The starting design, a 78-residue minibinder, sat against 1,4-dihydroxy-2-naphthoyl-CoA hydrolase from Cyanophyceae by laying its first strand alongside a strand of the target. All structures and binding outcomes here were predicted by computer, and none was measured.

Target sequence: MAFTHQYTIRFSDTDAAGVVYFANVLNFCHEAYEESLTASGINLKQFFSNPEIAIPITHTTVDFYRPMYCGDKIGIELTPQQLDINRFEITYQITSPQSIISIATTKHICINPITRSKIELPQQISNWIQTTS

Starting binder: GPAPTIELFWRDGLIVIDIRARRPLAIADAREIARGSALYFIRTGAVYGVRLVGKSRTGDITRYVFEAKSTVDAFPDN

Structure prediction before any mutation:
Amino acid sequence: MAFTHQYTIRFSDTDAAGVVYFANVLNFCHEAYEESLTASGINLKQFFSNPEIAIPITHTTVDFYRPMYCGDKIGIELTPQQLDINRFEITYQITSPQSIISIATTKHICINPITRSKIELPQQISNWIQTTS
Amino acid sequence: GPAPTIELFWRDGLIVIDIRARRPLAIADAREIARGSALYFIRTGAVYGVRLVGKSRTGDITRYVFEAKSTVDAFPDN
Repeated sequence: MAFTHQYTIRFSDTDAAGVVYFANVLNFCHEAYEESLTASGINLKQFFSNPEIAIPITHTTVDFYRPMYCGDKIGIELTPQQLDINRFEITYQITSPQSIISIATTKHICINPITRSKIELPQQISNWIQTTS
Repeated sequence: GPAPTIELFWRDGLIVIDIRARRPLAIADAREIARGSALYFIRTGAVYGVRLVGKSRTGDITRYVFEAKSTVDAFPDN
């Protein structure tokens, strides 16, 4: 079942014409990803501070259909999909009550941050993908 | 016209940003995208800056290439 995170655009988000807008959209998506992990029982402090496992983003696309303004209430629906034993993709649908605002994707790869080599996705991540899809 | 699209990825230790739009972004705006995005690509180190190392345009796509200045190297390519 897909996960949805609710967010209200803050004044500090609104200097986003062009450059800042893209970075804010990625930030909104990453917050939704973090909230989804938490909802599945993952401890974020332990997960993001683990010295042996990192899951960085390798690729992002964002299609911008409508602008966002301070005070707008948005829903960020995410759907993860495992790509192989080391990688997954998240598709984000960003909506207001009236319309689709943006569609974004992120691709993620699991690595050992010391050796910089690919490693298998942790079981807790594979479980999160399966239960959130 | 059609909605702008931004594609961003990591290649060979560089941040590549492809922007499809009627007008290219100012370099300062592209730099802010690179700086803001680097955290998500360089999970384990501190990013303290980015440097533009390439810019090109083909049709309505402008490519900006940045070197990230960080305490660690970027993760390997795909």

Binder residues P4, I6, L8 and W10 formed a ladder of backbone hydrogen bonds with target F64, V62, T60 and T58. The binder's helix placed I33 on target F22 and Y40 among target L26, H30 and I57, while a late loop reached target P56 and R116. Each design below was built on the best so far, called the reference, and compared with it.

## Design 1: L8→R and F75→K

L8 had rested on target F22, and F75 on target P56. The predicted effect of making both positively charged was to weaken binding greatly. R8 added a hydrogen bond to target T60, but K75 only grazed the target, and the binder shifted, breaking W10's backbone bond. Losing two hydrophobic contacts probably contributed.

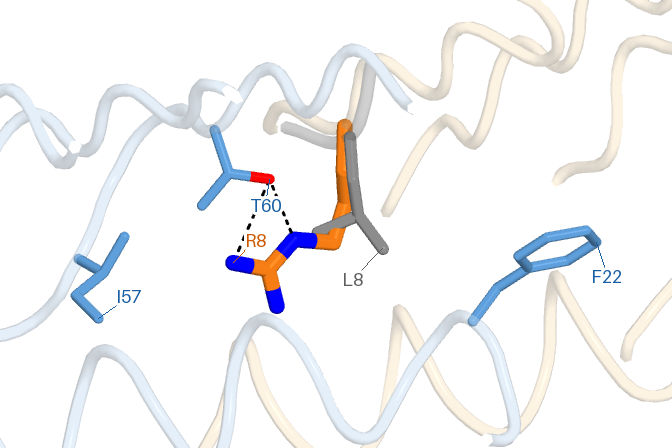
L8→R near target F22, I57 and T60, with the old side chain gray, the new one orange and target residues blue. Each close-up shows one of several predicted models, with close polar atoms joined by dashes; the text counts only contacts that most of the models share.

## Design 2: E7→L and A30→M

E7 had hydrogen-bonded to target H59, while helix residue A30 had no lasting contact. Scoring the pair suggested far poorer predicted binding. The variant could not be placed reliably, so its contacts offered no explanation.

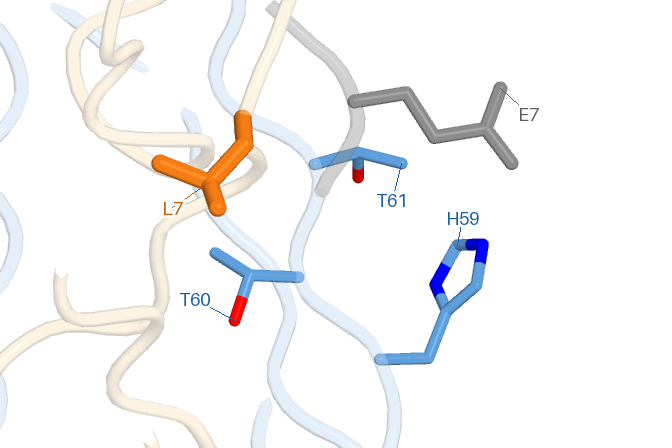
E7→L, overlaid on the reference pose, near target H59, T60 and T61.

## Design 3: E7→A and L8→F

These strand neighbors had touched target H59 and F22, respectively. Set against the reference, the variant was about equal in modelled binding and was not kept. A7 made little contact, while F8 lay against target L26 and T60, so a gain may have offset a loss.

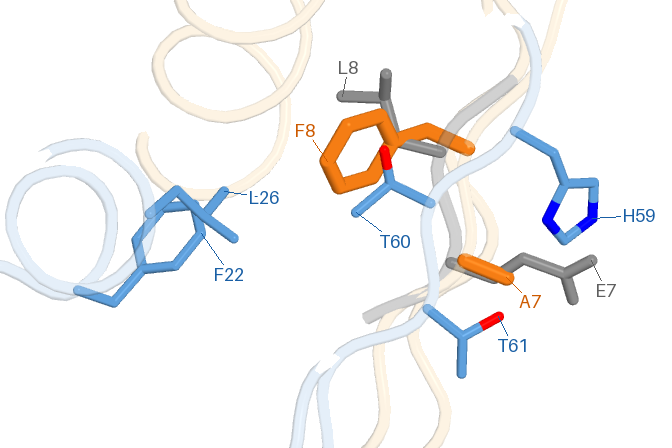
L8→F and E7→A with target F22, L26, H59, T60 and T61.

## Design 4: P4→M and Y40→A

P4 had made a backbone bond to target F64. Y40 had leaned on target L26, H30 and I57 and hydrogen-bonded to N27. The prediction was that these mutations would make a stronger binder, and this became the reference.

M4 kept the backbone bond and nestled against target F22 and F64, aromatic rings that suit a flexible, nonpolar side chain. A40 hardly reached the target, and the binder shifted, bringing P2 onto target D63 and Y65. Either the new packing or the room left by tyrosine could have helped.

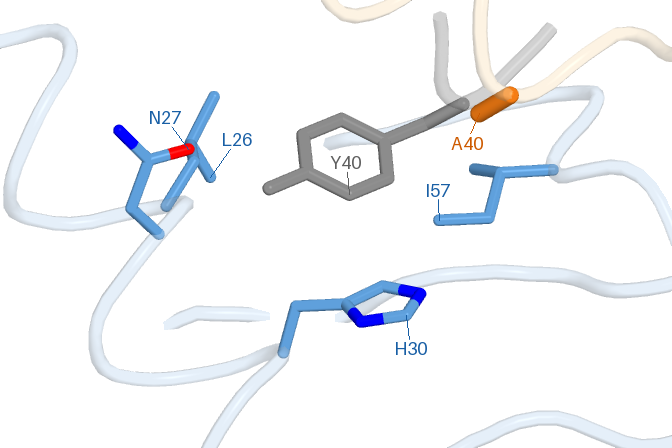
Y40→A with target L26, N27, H30 and I57.

## Design 5: L8→T and G36→R

L8 now held only its backbone bond to target T60, and helix residue G36 had no stable contact. Following the mutations, predicted binding was enhanced, and both were carried forward.

T8 preserved the backbone bond. R36 hydrogen-bonded to target N24 and the backbone of A23, while binder D29 gained a bond to target Y21. Arginine's long polar reach was a plausible benefit, as was threonine's preference for strands, but neither was tested alone.

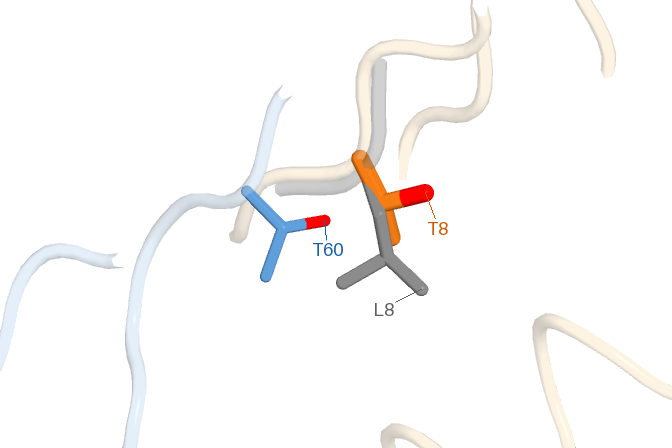
L8→T beside target T60.

## Design 6: P2→L and P76→A

P2 had lain against target D63 and Y65, and P76 against target R116. What replacing them did was to weaken computed binding sharply. L2 kept the same partners, but A76 lost its contact, and binder I6 and L25 left target F22. Proline's stiffness may have helped position one or both ends of the chain.

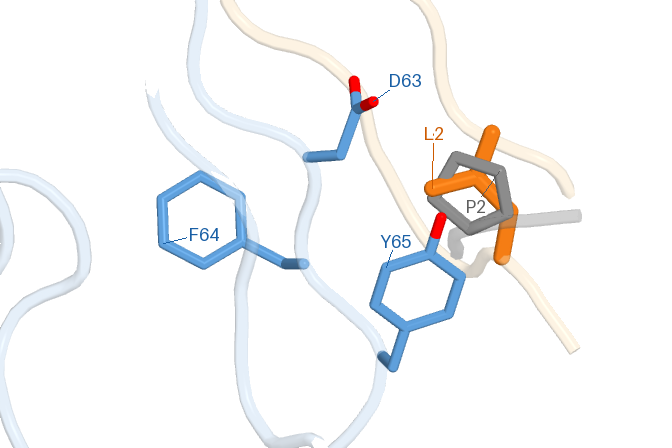
P2→L with target D63, F64 and Y65.

## Design 7: M4→Y and T8→Y

M4 had touched both target F22 and F64, while T8 paired with target T60. Evaluating the double tyrosine pointed to much poorer predicted binding. Y4 lost target F22, although Y8 gained packing against target L26 and T60. Phenylalanine had been tolerated at position 8 earlier, which cast some suspicion on the rigid ring at position 4.

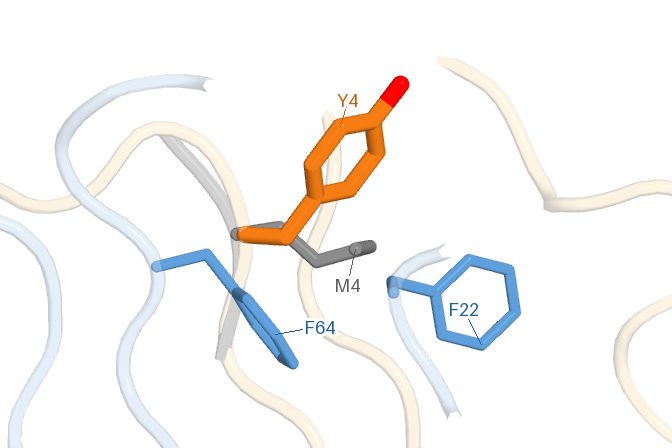
M4→Y with target F22 and F64.

## Design 8: W10→G and D29→F

W10 had paired with target T58, and D29 had hydrogen-bonded to target Y21. Compared with the reference, the variant's modelled binding was inferior. G10 lost the pairing, F29 touched only target F22, and R36 left target A23 as the pose moved. Glycine may have loosened the strand, and phenylalanine could not replace aspartate's hydrogen bond.

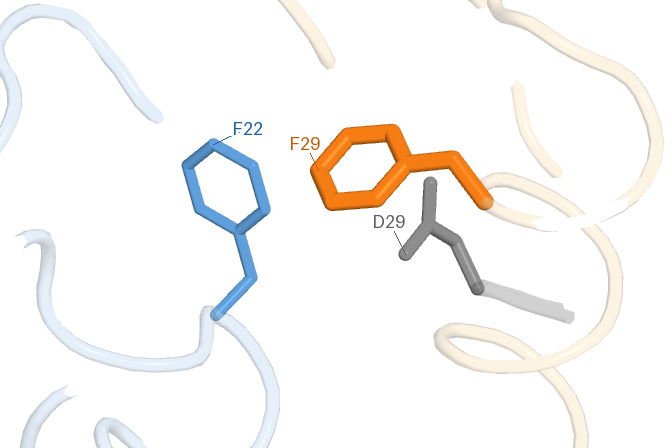
D29→F near target F22, with the old binder overlaid on the new pose.

## Design 9: F75→W and P76→E

In this reference F75 had no persistent contact, while P76 touched target R116. The mutations were predicted to leave the binder less able to bind. W75 reached target P56, I111 and R116, but E76 found no partner, and the binder shifted, losing W10's backbone bond. Accommodating the larger ring may have cost contacts elsewhere.

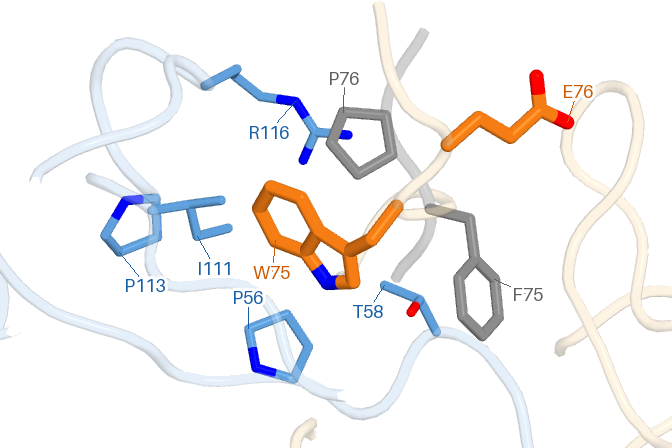
F75→W and P76→E near target P56, I111 and R116, with the old binder overlaid on the new pose.

## Design 10: L25→W and F75→W

Here the same tryptophan came with a mutation at L25, a loop residue that had rested on target F22. Following these changes, computed binding was reduced. W25 lost that contact, W75 settled against target P56 and I111, and W10's pairing broke again. The repeated shift made W75 a suspect without isolating it.

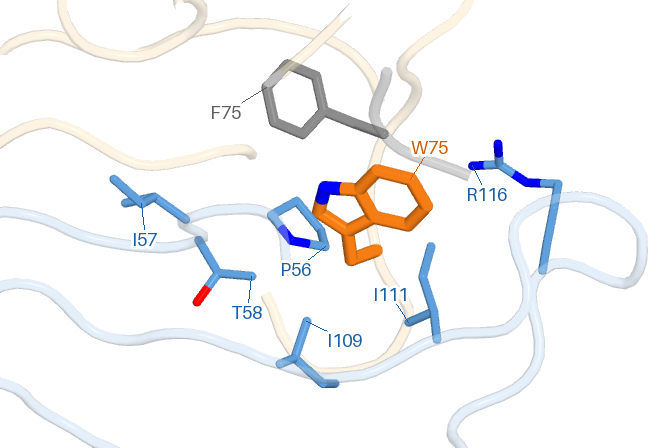
F75→W near target P56, I109 and I111, with the old binder overlaid on the new pose.

## Design 11: D73→P and P76→D

D73 had only brushed target R116, which P76 packed against. The modelled effect of swapping them was to strengthen binding, and this design became the reference.

P73 took over the packing on target R116, while D76 had no regular partner. On the helix, A40 gained target L26 and F41 gained target I57 and H59, although W10's backbone bond was lost. Moving the proline may have set the loop in a shape that let the helix sit better.

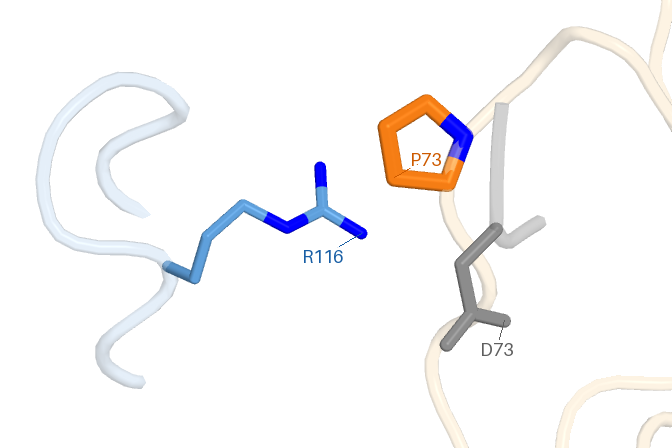
D73→P beside target R116, with the old binder overlaid on the new pose.

## Design 12: R36→D and R43→E

R36 now lay against target Y21, while R43 bonded to target N27 and touched H30 and I57. Scoring both charge reversals suggested essentially unchanged predicted binding, so the reference stayed. D36 made little contact, but E43 kept the packing and hydrogen-bonded to target H30 and the I57 backbone. Neither position seemed to require a positive charge.

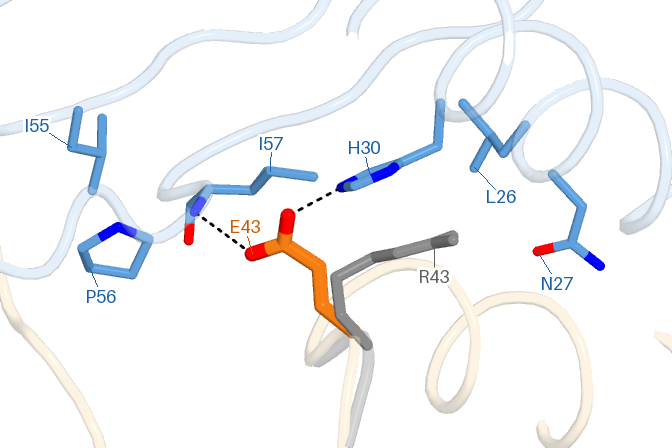
R43→E with target N27, H30 and I57.

## Design 13: G49→D and A68→V

Neither G49, in a loop, nor A68, in the fourth strand, had a lasting target contact. Set against the reference, the variant came out weaker in predicted binding. The new residues also stayed off the interface, yet A40 lost target L26 and F41 lost target H59. Larger side chains may have disturbed the binder's own fold, though the contacts did not establish a cause.

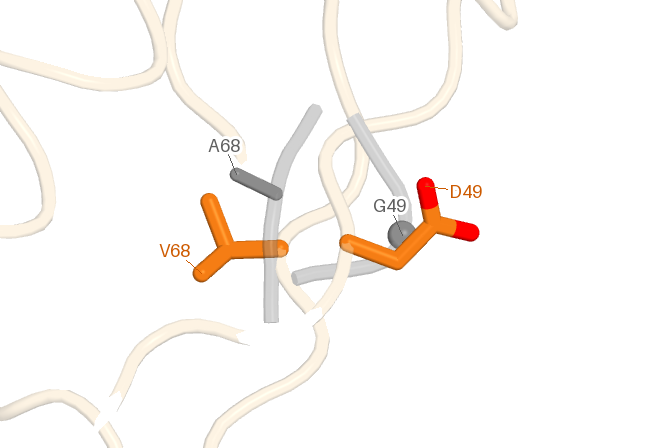
G49→D and A68→V, with the old binder overlaid on the new pose and no target residue close enough to draw.

## Design 14: F41→D and F75→R

F41 had covered target I57, T58 and H59, and F75 now rested on target I109, I111 and K118. These mutations were expected to make a weaker binder. D41 merely grazed target P56, and R75 held no contact. Charged groups were probably poor substitutes for rings lying against isoleucines.

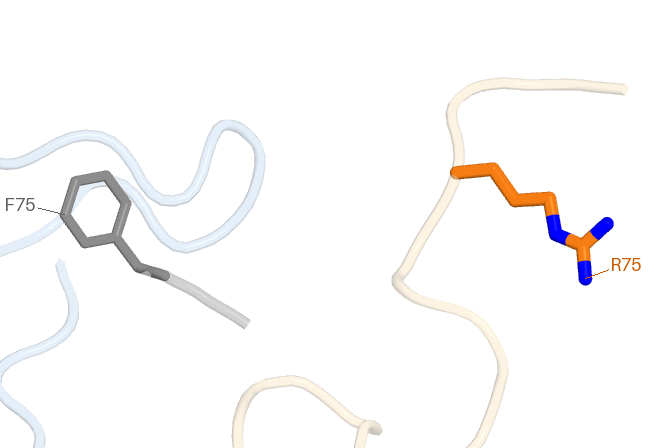
F75→R, with the old binder overlaid on the new pose and no target residue close enough to draw.

## Design 15: F9→L and S37→Q

F9 had leaned on target H59, and S37 had skimmed target A23. After the mutations, modelled binding fell. L9 still touched target H59 and Q37 bonded to the backbone of target I57, but R36, A40 and F41 each lost packing. The longer glutamine may have nudged the helix out of place.

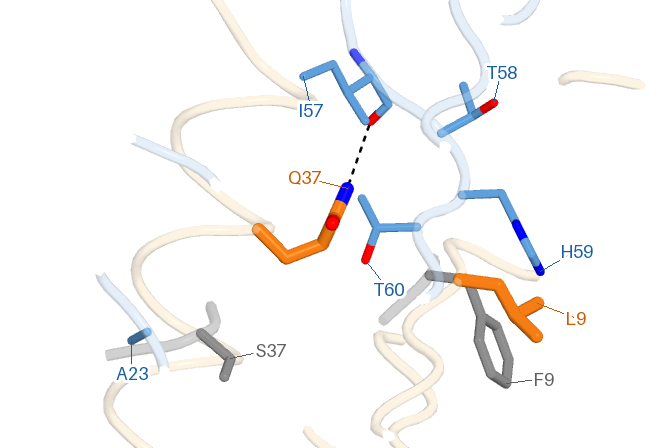
F9→L and S37→Q with target A23, I57 and H59.

## Design 16: W10→F and L14→V

W10 by now only brushed target I57 and T58, and L14, in the second strand, had no regular contact. Shrinking both left predicted binding about where it was, and neither mutation was kept. F10 and V14 were just as peripheral, which probably explained the tolerance.

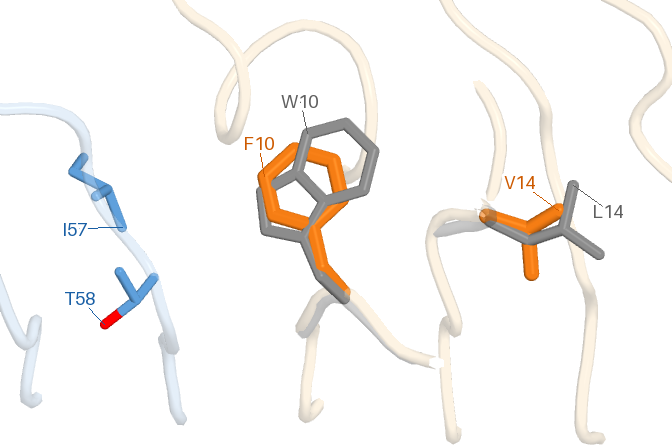
W10→F and L14→V with target I57 and T58.

## Design 17: F9→P and A74→L

F9 had packed against target H59, and A74's backbone had bonded to target R116. Assessing this pair suggested far poorer computed binding. P9 scarcely reached the target, and L74 lost the bond. Proline fits strands poorly and lacks phenylalanine's broad face, making it a likely contributor.

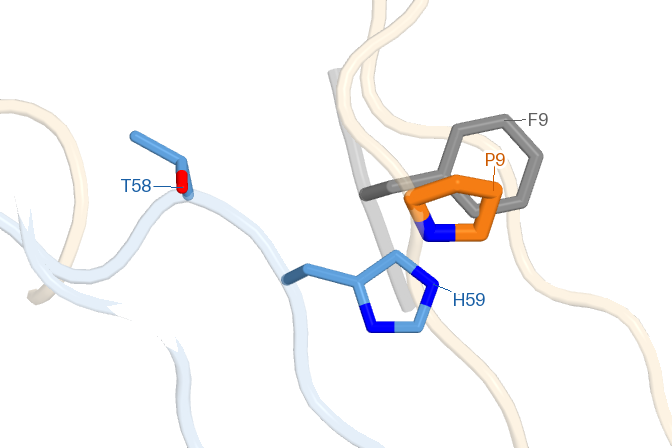
F9→P with target T58 and H59.

## Design 18: T5→S and F75→M

T5 had hydrogen-bonded to target D63, and F75 had touched target I109, I111 and K118. Beside the reference, the variant was indistinguishable in predicted binding and was not kept. S5 retained the bond, and M75 spread over target P56, T58, I109 and I111. A hydroxyl and a nonpolar side chain apparently sufficed for these two jobs.

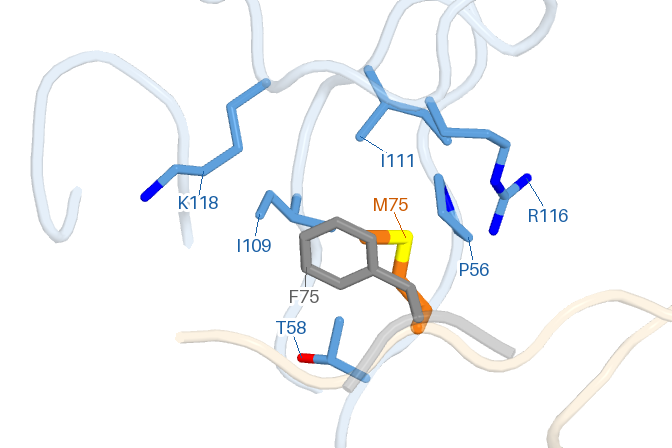
F75→M with target P56, T58, I109, I111 and K118.

## Design 19: T8→H and A74→Q

T8 and A74 had used their backbones to bond to target T60 and R116, respectively. The mutations were predicted to leave the binder about equally potent, so the reference stayed. Both bonds survived, and H8 added hydrogen bonding to target T60. Contacts made through the backbone probably left some freedom in the choice of side chain.

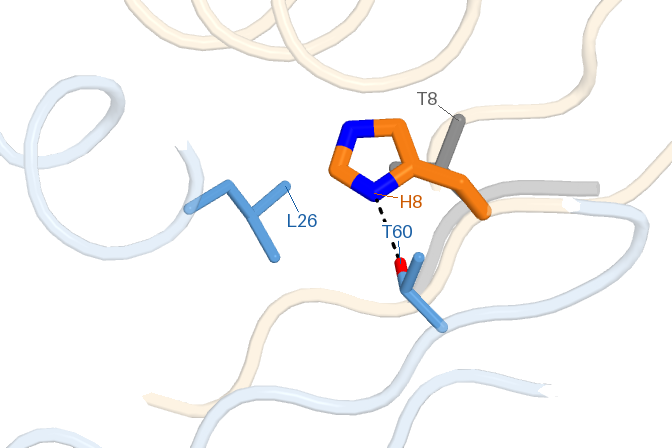
T8→H with target L26 and T60.

## The final design

The best overall was design 11, carrying P4→M, L8→T, G36→R, Y40→A, D73→P and P76→D. Its interface was modelled with confidence, and its predicted binding was far better than that of the starting design.

Final binder: GPAMTIETFWRDGLIVIDIRARRPLAIADAREIARRSALAFIRTGAVYGVRLVGKSRTGDITRYVFEAKSTVPAFDDN

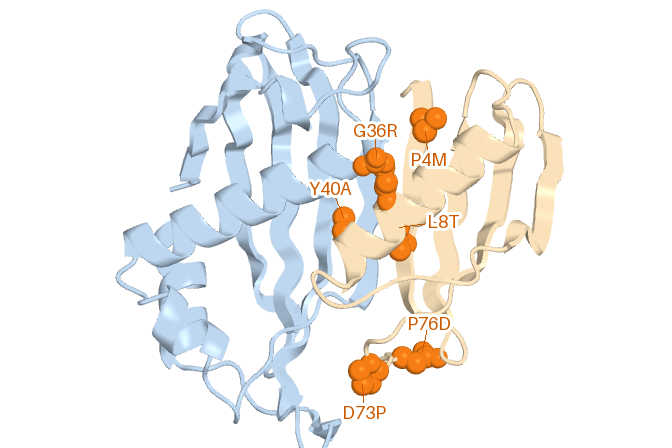
The final complex, with the target pale blue, the binder pale orange and side chains that differ from the start as orange spheres.

## What this target wants

The predictions favored a binder strand paired with target T60, V62 and F64. Along it, they favored a flexible nonpolar residue at position 4 against target F22 and F64, a small hydroxyl at 5 for target D63, and an aromatic ring at 9 beside target H59, which binder E7 also hydrogen-bonded.

On the helix, the preferred arrangement put I33 on target F22, a small residue at 40 against target L26, and a hydrophobic ring at 41 across target I57 to H59. Binder positions 36 and 43 tolerated a joint charge reversal. In the late loop, the favored design had proline at 73 against target R116, a salt bridge from D77 to target R87, and phenylalanine at 75 on target I109 and I111, where methionine served about as well.

Because mutations came in pairs, the warnings remain inferences. The predictions disfavored designs with charge at binder positions 41 or 75, tryptophan at 75, tyrosine at 4, or proline at 9 or glycine at 10 in the pairing strand.